The surface that this binder covers is mostly helical, a stretch where small and hydrophobic side chains lie among charged and polar ones, with a loop alongside. It belongs to a Rap1a immunity protein domain-containing protein from Betaproteobacteria, and the sequence shown may be just one domain of that protein.

Target sequence: MSKSSTGSRTSALVLVSALLVGQASAMSLRELQALEITEEQGENFASYYLVGVMEGALEAQLHAARNGAKAVICLKGRSLEPHMARHLFDAERQRNAGVYEADMPVSLVMTNALTQVYPC

The starting design is a minibinder of 69 residues: EPPRMAGLTEEEARAVLDEFLRKIKEGGLTEADIQEFGQRKPDAPMLKEIYEATKDKELVLRLLDAQYQ

Co-folded model of the target and the binder:
Amino acid sequence: MSKSSTGSRTSALVLVSALLVGQASAMSLRELQALEITEEQGENFASYYLVGVMEGALEAQLHAARNGAKAVICLKGRSLEPHMARHLFDAERQRNAGVYEADMPVSLVMTNALTQVYPC
Amino acid sequence: EPPRMAGLTEEEARAVLDEFLRKIKEGGLTEADIQEFGQRKPDAPMLKEIYEATKDKELVLRLLDAQYQ
Repeated sequence: MSKSSTGSRTSALVLVSALLVGQASAMSLRELQALEITEEQGENFASYYLVGVMEGALEAQLHAARNGAKAVICLKGRSLEPHMARHLFDAERQRNAGVYEADMPVSLVMTNALTQVYPC
Repeated sequence: EPPRMAGLTEEEARAVLDEFLRKIKEGGLTEADIQEFGQRKPDAPMLKEIYEATKDKELVLRLLDAQYQ
């Protein structure tokens, strides 16, 4: 009799966990576009994701600057409202159409958008 | 939100979309058809019409991938 049944359950649990983590951690341009097209609330979900990406990019720079990195995004006293995330992202995609590939992360596009619009 | 495609008028884009949907309905859509259509850069409204007509997420993903080929 095979003893692999216990190992199979453990392997299945690990695979499911890895898929969930992977999907949450690195959304590509393709995946964002597909979300917007194929899900009823997809545009809302994508907009919320873009806000989180924008806020995360700003926090990552703040953390890097506290640790000695040179700042490349300077808000100069401005506050970024959540709705600006979609506009920044869309403008960068349009400005540099042809540069971005389907498997590139959304966060790369947002970071480039922030650097372009709010340079130091 | 009329469907659009790079370099085409609204009427031309509608005609291209209708022909693509006709091929899907008749069962004659090939991989080459998908690649050619996607490379012509259908916009989001056009892709939404295709999804609503087919409910085929894989087709939408293939069309999106073709835009970058």

Every structure here, like every gain, loss or lack of change, is a computational estimate rather than a measurement.

The binder starts out using its third and fourth helices. From helix 3, Leu47 and Lys48 rest against the target's Ile37, Lys48 forms a salt bridge with target Glu43, and Tyr51 meets target Thr38. From helix 4, Lys57, Val60, Leu61, Leu64 and Asp65 cover the target from Arg30 to Glu39, while the binder's Tyr68 reaches the target loop at Tyr100, Glu101 and Ala102. A script chooses the substitutions, all in the binder. Each mutant is built on the best design so far, called the template, and compared with it.

The first mutant changes lysine 57 to isoleucine, in helix 4, and ranks worse than the starting design. The lysine lies against target Thr38 and makes a salt bridge with target Glu39. Isoleucine is shorter and uncharged, so the position may prefer a long, basic side chain, though the mutant's placement is too uncertain to confirm this.

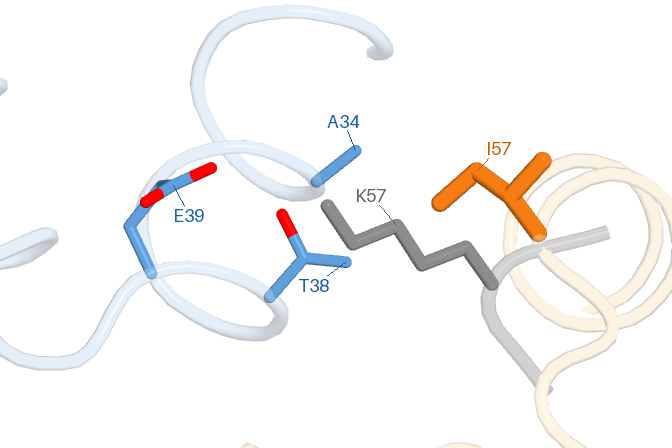
Lysine 57 to isoleucine, with the old side chain in gray, the new one in orange, and target Ala34, Thr38 and Glu39 in blue. These views use one predicted model apiece and draw its polar contacts as dashes; the description keeps to bonds found in a majority of the models.

Changing valine 60 to asparagine, a turn further along, gives a mutant that scores below the template. Valine nestles against the target's Ile37 and Thr38, whereas asparagine yields no dependable model of the complex. A polar amide probably pays a price for shedding water beside the hydrocarbon of Ile37.

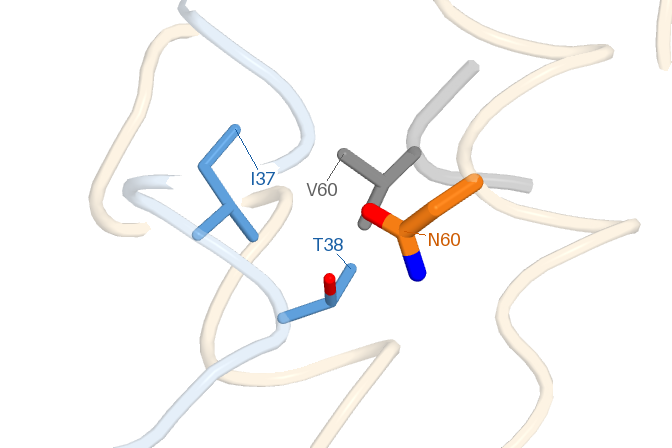
Valine 60 to asparagine, beside target Ile37 and Thr38.

With leucine 61 to aspartate, also in helix 4, the design ranks far better and becomes the template. Both side chains lie against target Arg30. Elsewhere, binder Leu64 gains contact with that arginine, and binder Lys57 eases off target Thr38. A carboxylate near arginine is plausibly favorable, but aspartate makes no salt bridge in the model, so the gain may owe something to a shift in how the helix sits.

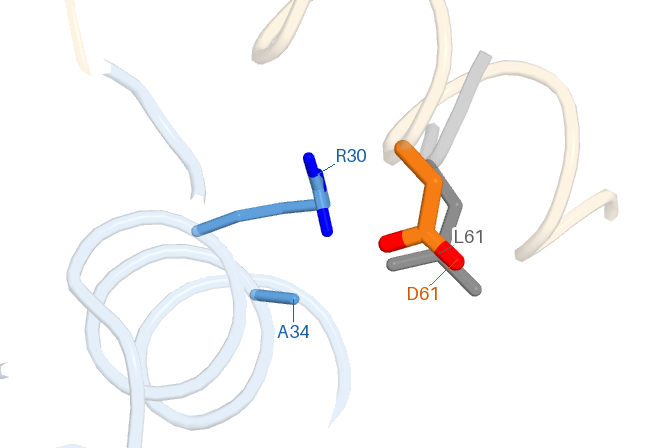
Leucine 61 to aspartate, with target Arg30 and Ala34.

Near the end of helix 4, tyrosine 68 to threonine scores far below the template. In the template, the tyrosine touches the target's Leu29, Tyr100, Glu101 and Ala102 and hydrogen-bonds to its Gln33. The mutant cannot be placed reliably. Threonine keeps a hydroxyl but presumably lacks the reach and broad face needed to span helix and loop.

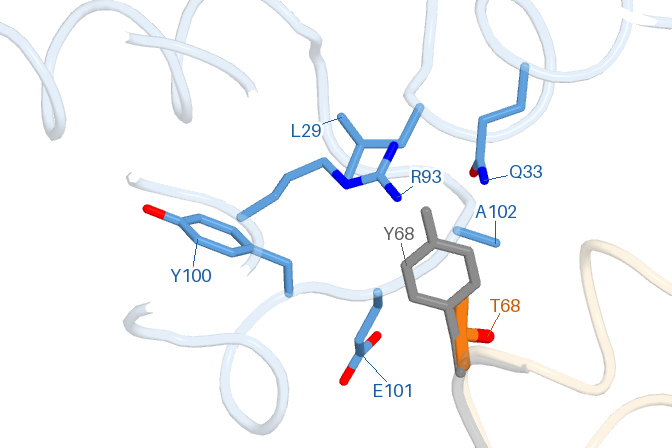
Tyrosine 68 to threonine, overlaid on the earlier design's pose, among target Leu29, Gln33, Arg93, Tyr100, Glu101 and Ala102.

Substituting leucine 64 to isoleucine, in helix 4, ranks better, and Ile64 joins Asp61 in the template. Isoleucine keeps leucine's contacts with target Arg30, Gln33 and Ala34 but gives up Ile37. Meanwhile binder Gln67 gains a hydrogen bond to target Gln33, and binder Tyr68 settles against the same residue. Moving the side chain's branch nearer the backbone seems to let these neighbors close around Gln33.

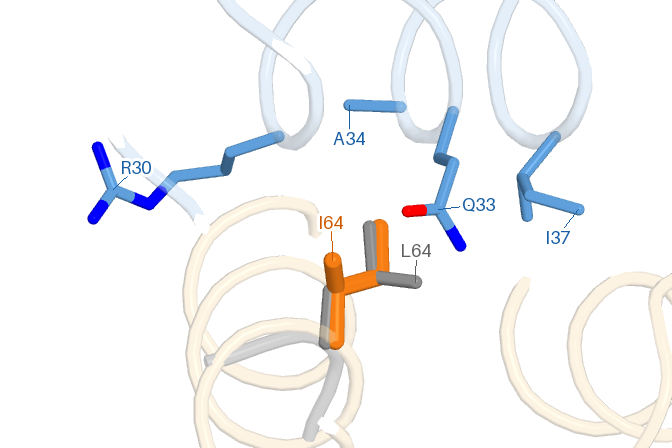
Leucine 64 to isoleucine, facing target Arg30, Gln33, Ala34 and Ile37.

In helix 3, lysine 48 to glutamate ranks far worse. Glutamate still leans on target Ile37, as lysine does, but the salt bridge with target Glu43 is gone. Turning an attractive pair into two neighboring negative charges is the likely cause.

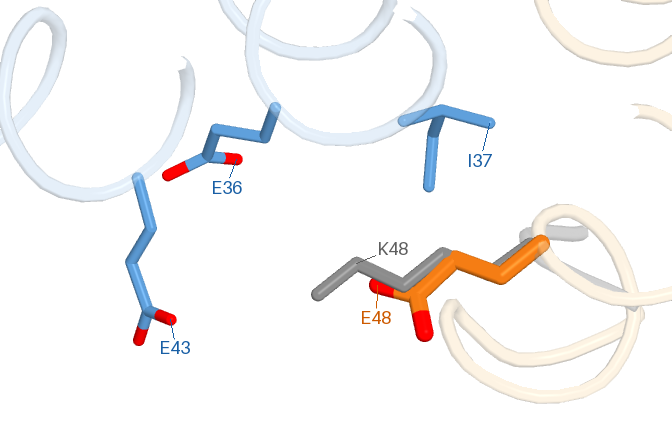
Lysine 48 to glutamate, near target Glu36, Ile37 and Glu43.

The mutant carrying lysine 57 to arginine scores about level with the template, so lysine stays. By now this lysine only grazes target Ala34 and Thr38, and arginine makes firmer contact with Ala34. Both are long and positively charged, and the added contact appears to count for little.

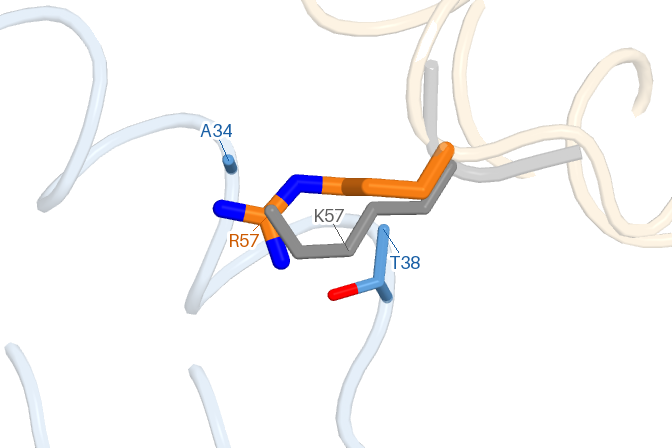
Lysine 57 to arginine, with target Ala34 and Thr38.

Alanine 44 to tryptophan, in helix 3, scores far below the template. Alanine just brushes target Ile37, while tryptophan presses against target Glu36. Binder Tyr51 and Ile64 pick up contacts with Ile37, but binder Lys48 loses both Ile37 and its salt bridge to Glu43, and binder Tyr68 no longer rests against target Gln33. The bulky ring apparently rearranges the interface at the expense of more valuable interactions.

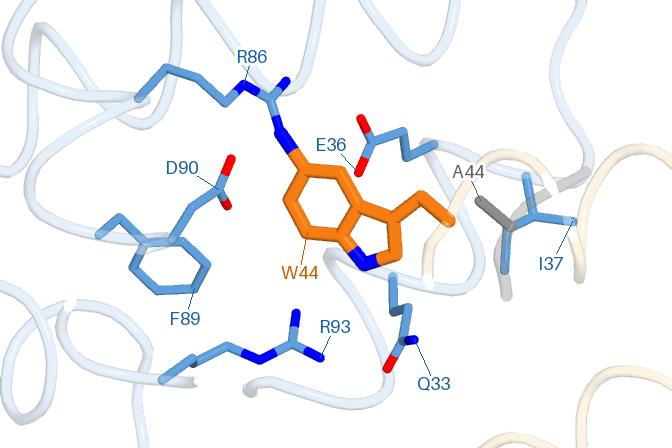
Alanine 44 to tryptophan, with target residues including Glu36, Ile37, Phe89 and Arg93.

Changing glutamine 67 to histidine, in helix 4, makes the design rank far worse. Glutamine hydrogen-bonds to target Gln33, whereas histidine finds no lasting contact with the target. Histidine can form hydrogen bonds too, but its rigid ring probably cannot put a donor or acceptor where the flexible amide does.

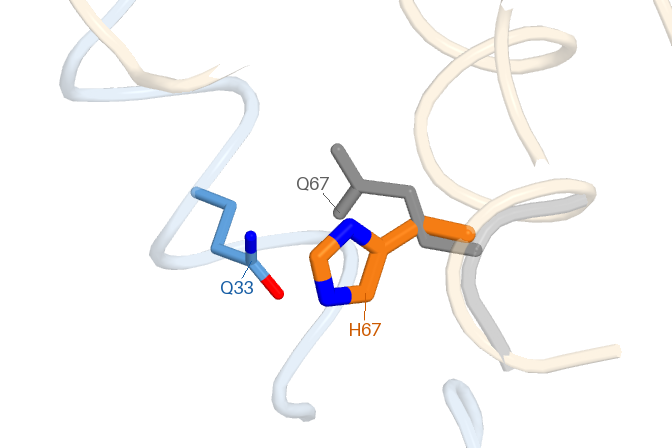
Glutamine 67 to histidine, beside target Gln33.

With aspartate 61 to arginine, the mutant scores far below the template. Aspartate sits against target Arg30, and no trustworthy arrangement emerges for its replacement. A long, positive side chain facing another arginine could suffer from both repulsion and crowding.

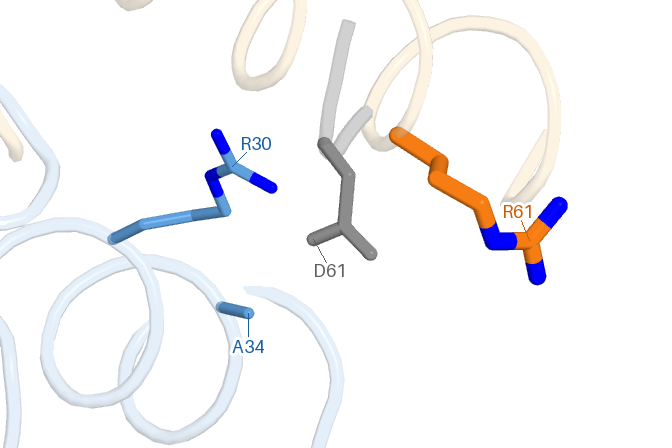
Aspartate 61 to arginine, with target Arg30 and Ala34.

Back in helix 3, tyrosine 51 to threonine ranks far worse. The tyrosine lies against target Thr38, and without it the binder's position becomes uncertain. Threonine may be too short to cross the gap, and its low helix propensity could also unsettle the binder itself.

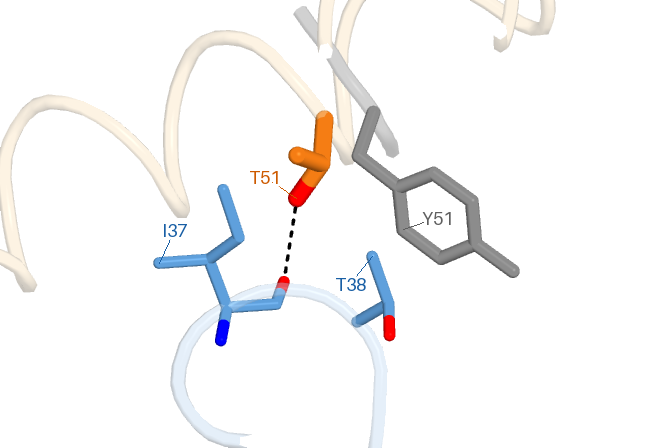
Tyrosine 51 to threonine, near target Ile37 and Thr38.

Isoleucine 64 to methionine scores far below the template. Isoleucine fits against the target's Arg30, Gln33 and Ala34, while the methionine complex is too doubtful to read contacts from. Methionine is also hydrophobic, but longer and more flexible, which suggests that shape matters here.

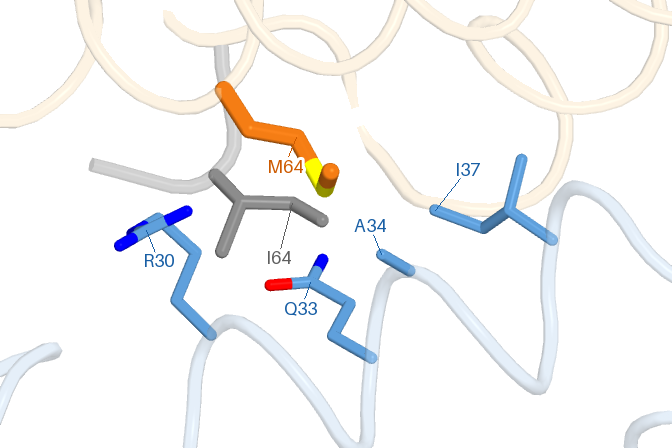
Isoleucine 64 to methionine, with target Arg30, Gln33, Ala34 and Ile37.

At the same position, isoleucine 64 to phenylalanine ranks far worse. The prediction does not settle on a way to seat this mutant. Where isoleucine lies close to the target helix at Ala34, a rigid aromatic ring may hold the two surfaces apart.

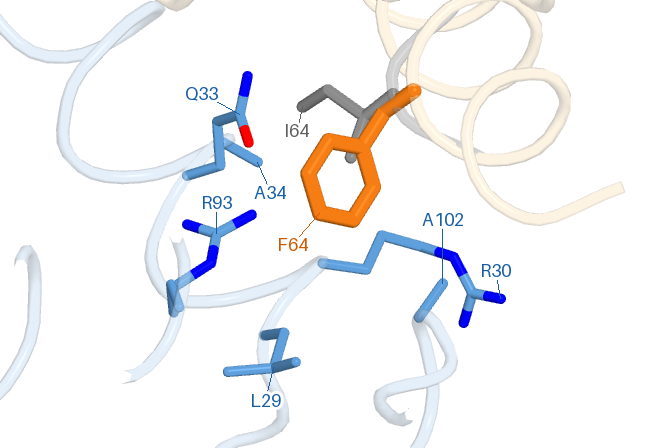
Isoleucine 64 to phenylalanine, among target Leu29, Arg30, Gln33, Ala34, Arg93 and Ala102.

The substitution of isoleucine 64 to alanine scores far below the template. Again there is no reliable complex to inspect. Alanine suits helices well, so the likelier trouble is that a lone methyl group cannot fill the space against target Arg30, Gln33 and Ala34.

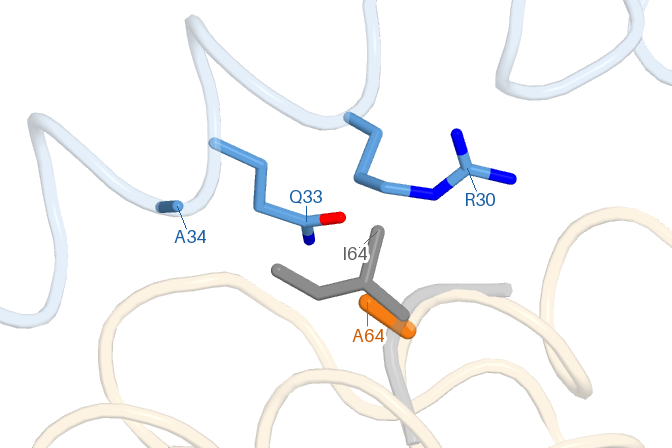
Isoleucine 64 to alanine, facing target Arg30, Gln33 and Ala34.

A change of tyrosine 68 to leucine ranks far worse. Leucine still reaches the target's Leu29 and Ala102, but loses Tyr100 and Glu101, along with both the packing and the hydrogen bond at Gln33. Taken with the threonine mutant, this suggests that neither a hydroxyl nor hydrophobic bulk alone replaces a ring with a polar tip.

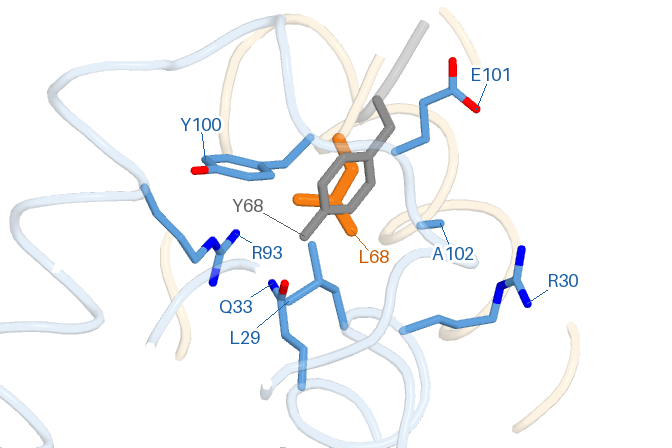
Tyrosine 68 to leucine, with target residues including Leu29, Gln33, Tyr100, Glu101 and Ala102.

The mutant with isoleucine 64 to glutamine scores far below the template. Its position on the target is unresolved. Glutamine could in principle hydrogen-bond to target Gln33, but a flexible polar chain seems a poor substitute for isoleucine's compact nonpolar surface.

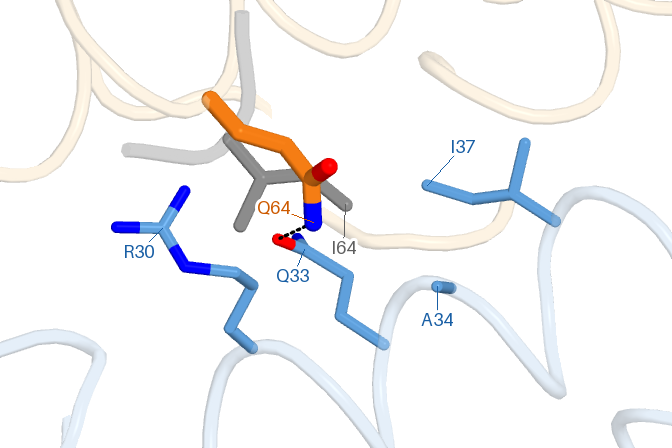
Isoleucine 64 to glutamine, beside target Arg30, Gln33, Ala34 and Ile37.

Aspartate 61 to glutamine ranks far worse. The model is too unsure of this complex to say whether the contact with target Arg30 survives. Glutamine removes the charge and extends a polar group further into the interface, and either change could contribute.

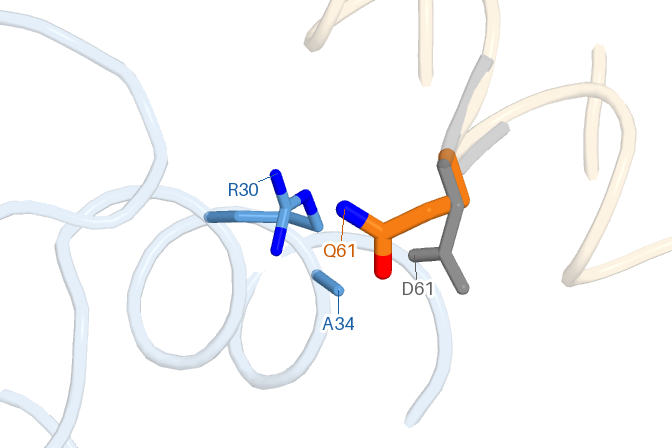
Aspartate 61 to glutamine, overlaid on the earlier design's pose, with target Arg30 and Ala34.

Changing aspartate 61 to leucine restores the starting residue and ranks about the same as the template, which keeps Asp61. Both residues rest against target Arg30, so a negative charge is not essential here. Aspartate's large earlier advantage comes with leucine at binder position 64, and isoleucine there may make it redundant. The contacts alone do not explain the difference.

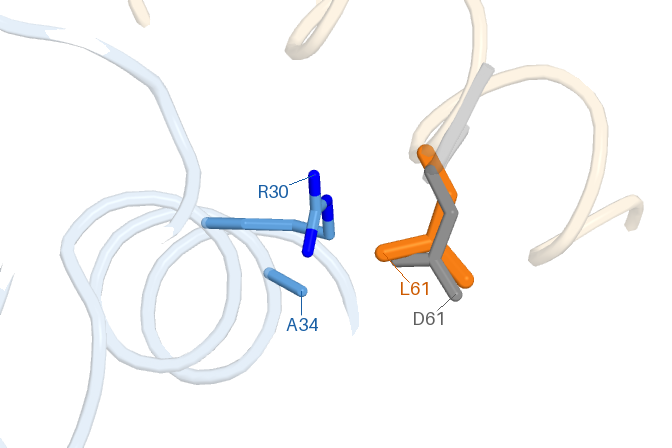
Aspartate 61 to leucine, near target Arg30 and Ala34.

With isoleucine 64 to asparagine, the design scores far below the template. No well-defined complex shows what replaces isoleucine's contacts with target Arg30, Gln33 and Ala34. Asparagine is polar and a weak helix former, both probable drawbacks in this closely fitted spot.

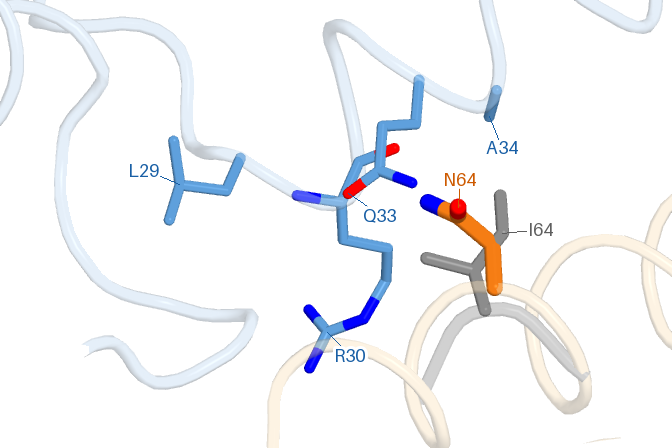
Isoleucine 64 to asparagine, overlaid on the earlier design's pose, with target Leu29, Arg30, Gln33 and Ala34.

The best design overall carries leucine 61 to aspartate and leucine 64 to isoleucine. It ranks far better than the starting design, and its interface is predicted with confidence.

Final sequence: EPPRMAGLTEEEARAVLDEFLRKIKEGGLTEADIQEFGQRKPDAPMLKEIYEATKDKELVDRLIDAQYQ

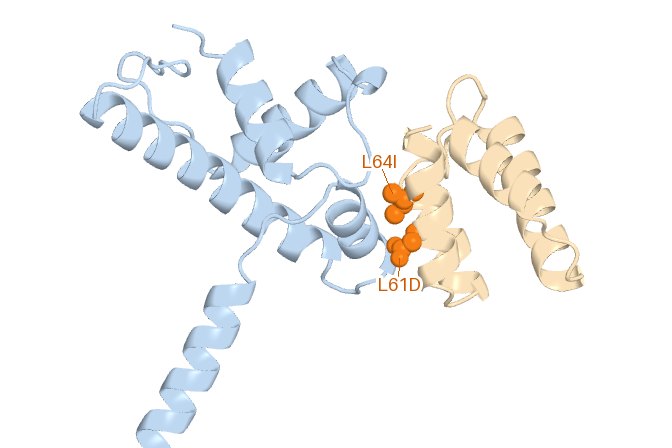
The whole final complex, with the target in pale blue, the binder in pale orange, and the substituted Asp61 and Ile64 as orange spheres.

Against this target, the predictions favor a binder that fits closely around Gln33. That calls for isoleucine at binder position 64, where leucine comes second and the other replacements tried rank far worse. It also calls for glutamine at 67 to supply a hydrogen bond, and tyrosine at 68 to span Gln33 and the target loop. Facing target Arg30, binder position 61 takes aspartate, or leucine when Ile64 is present, but not arginine or glutamine. Binder Asp65 makes the salt bridge to that arginine, though no mutant tests it.

Around target Ile37 and Thr38, the predictions favor nonpolar cover from the binder's Val60 and the ring of Tyr51, alongside the untested Leu47. They also favor lysine at binder position 48 to pair with target Glu43, and either lysine or arginine at 57. The changes they disfavor include a negative charge at 48, a polar amide at 60 or 64, histidine at 67, a smaller side chain in place of either tyrosine, and the bulk of tryptophan at 44.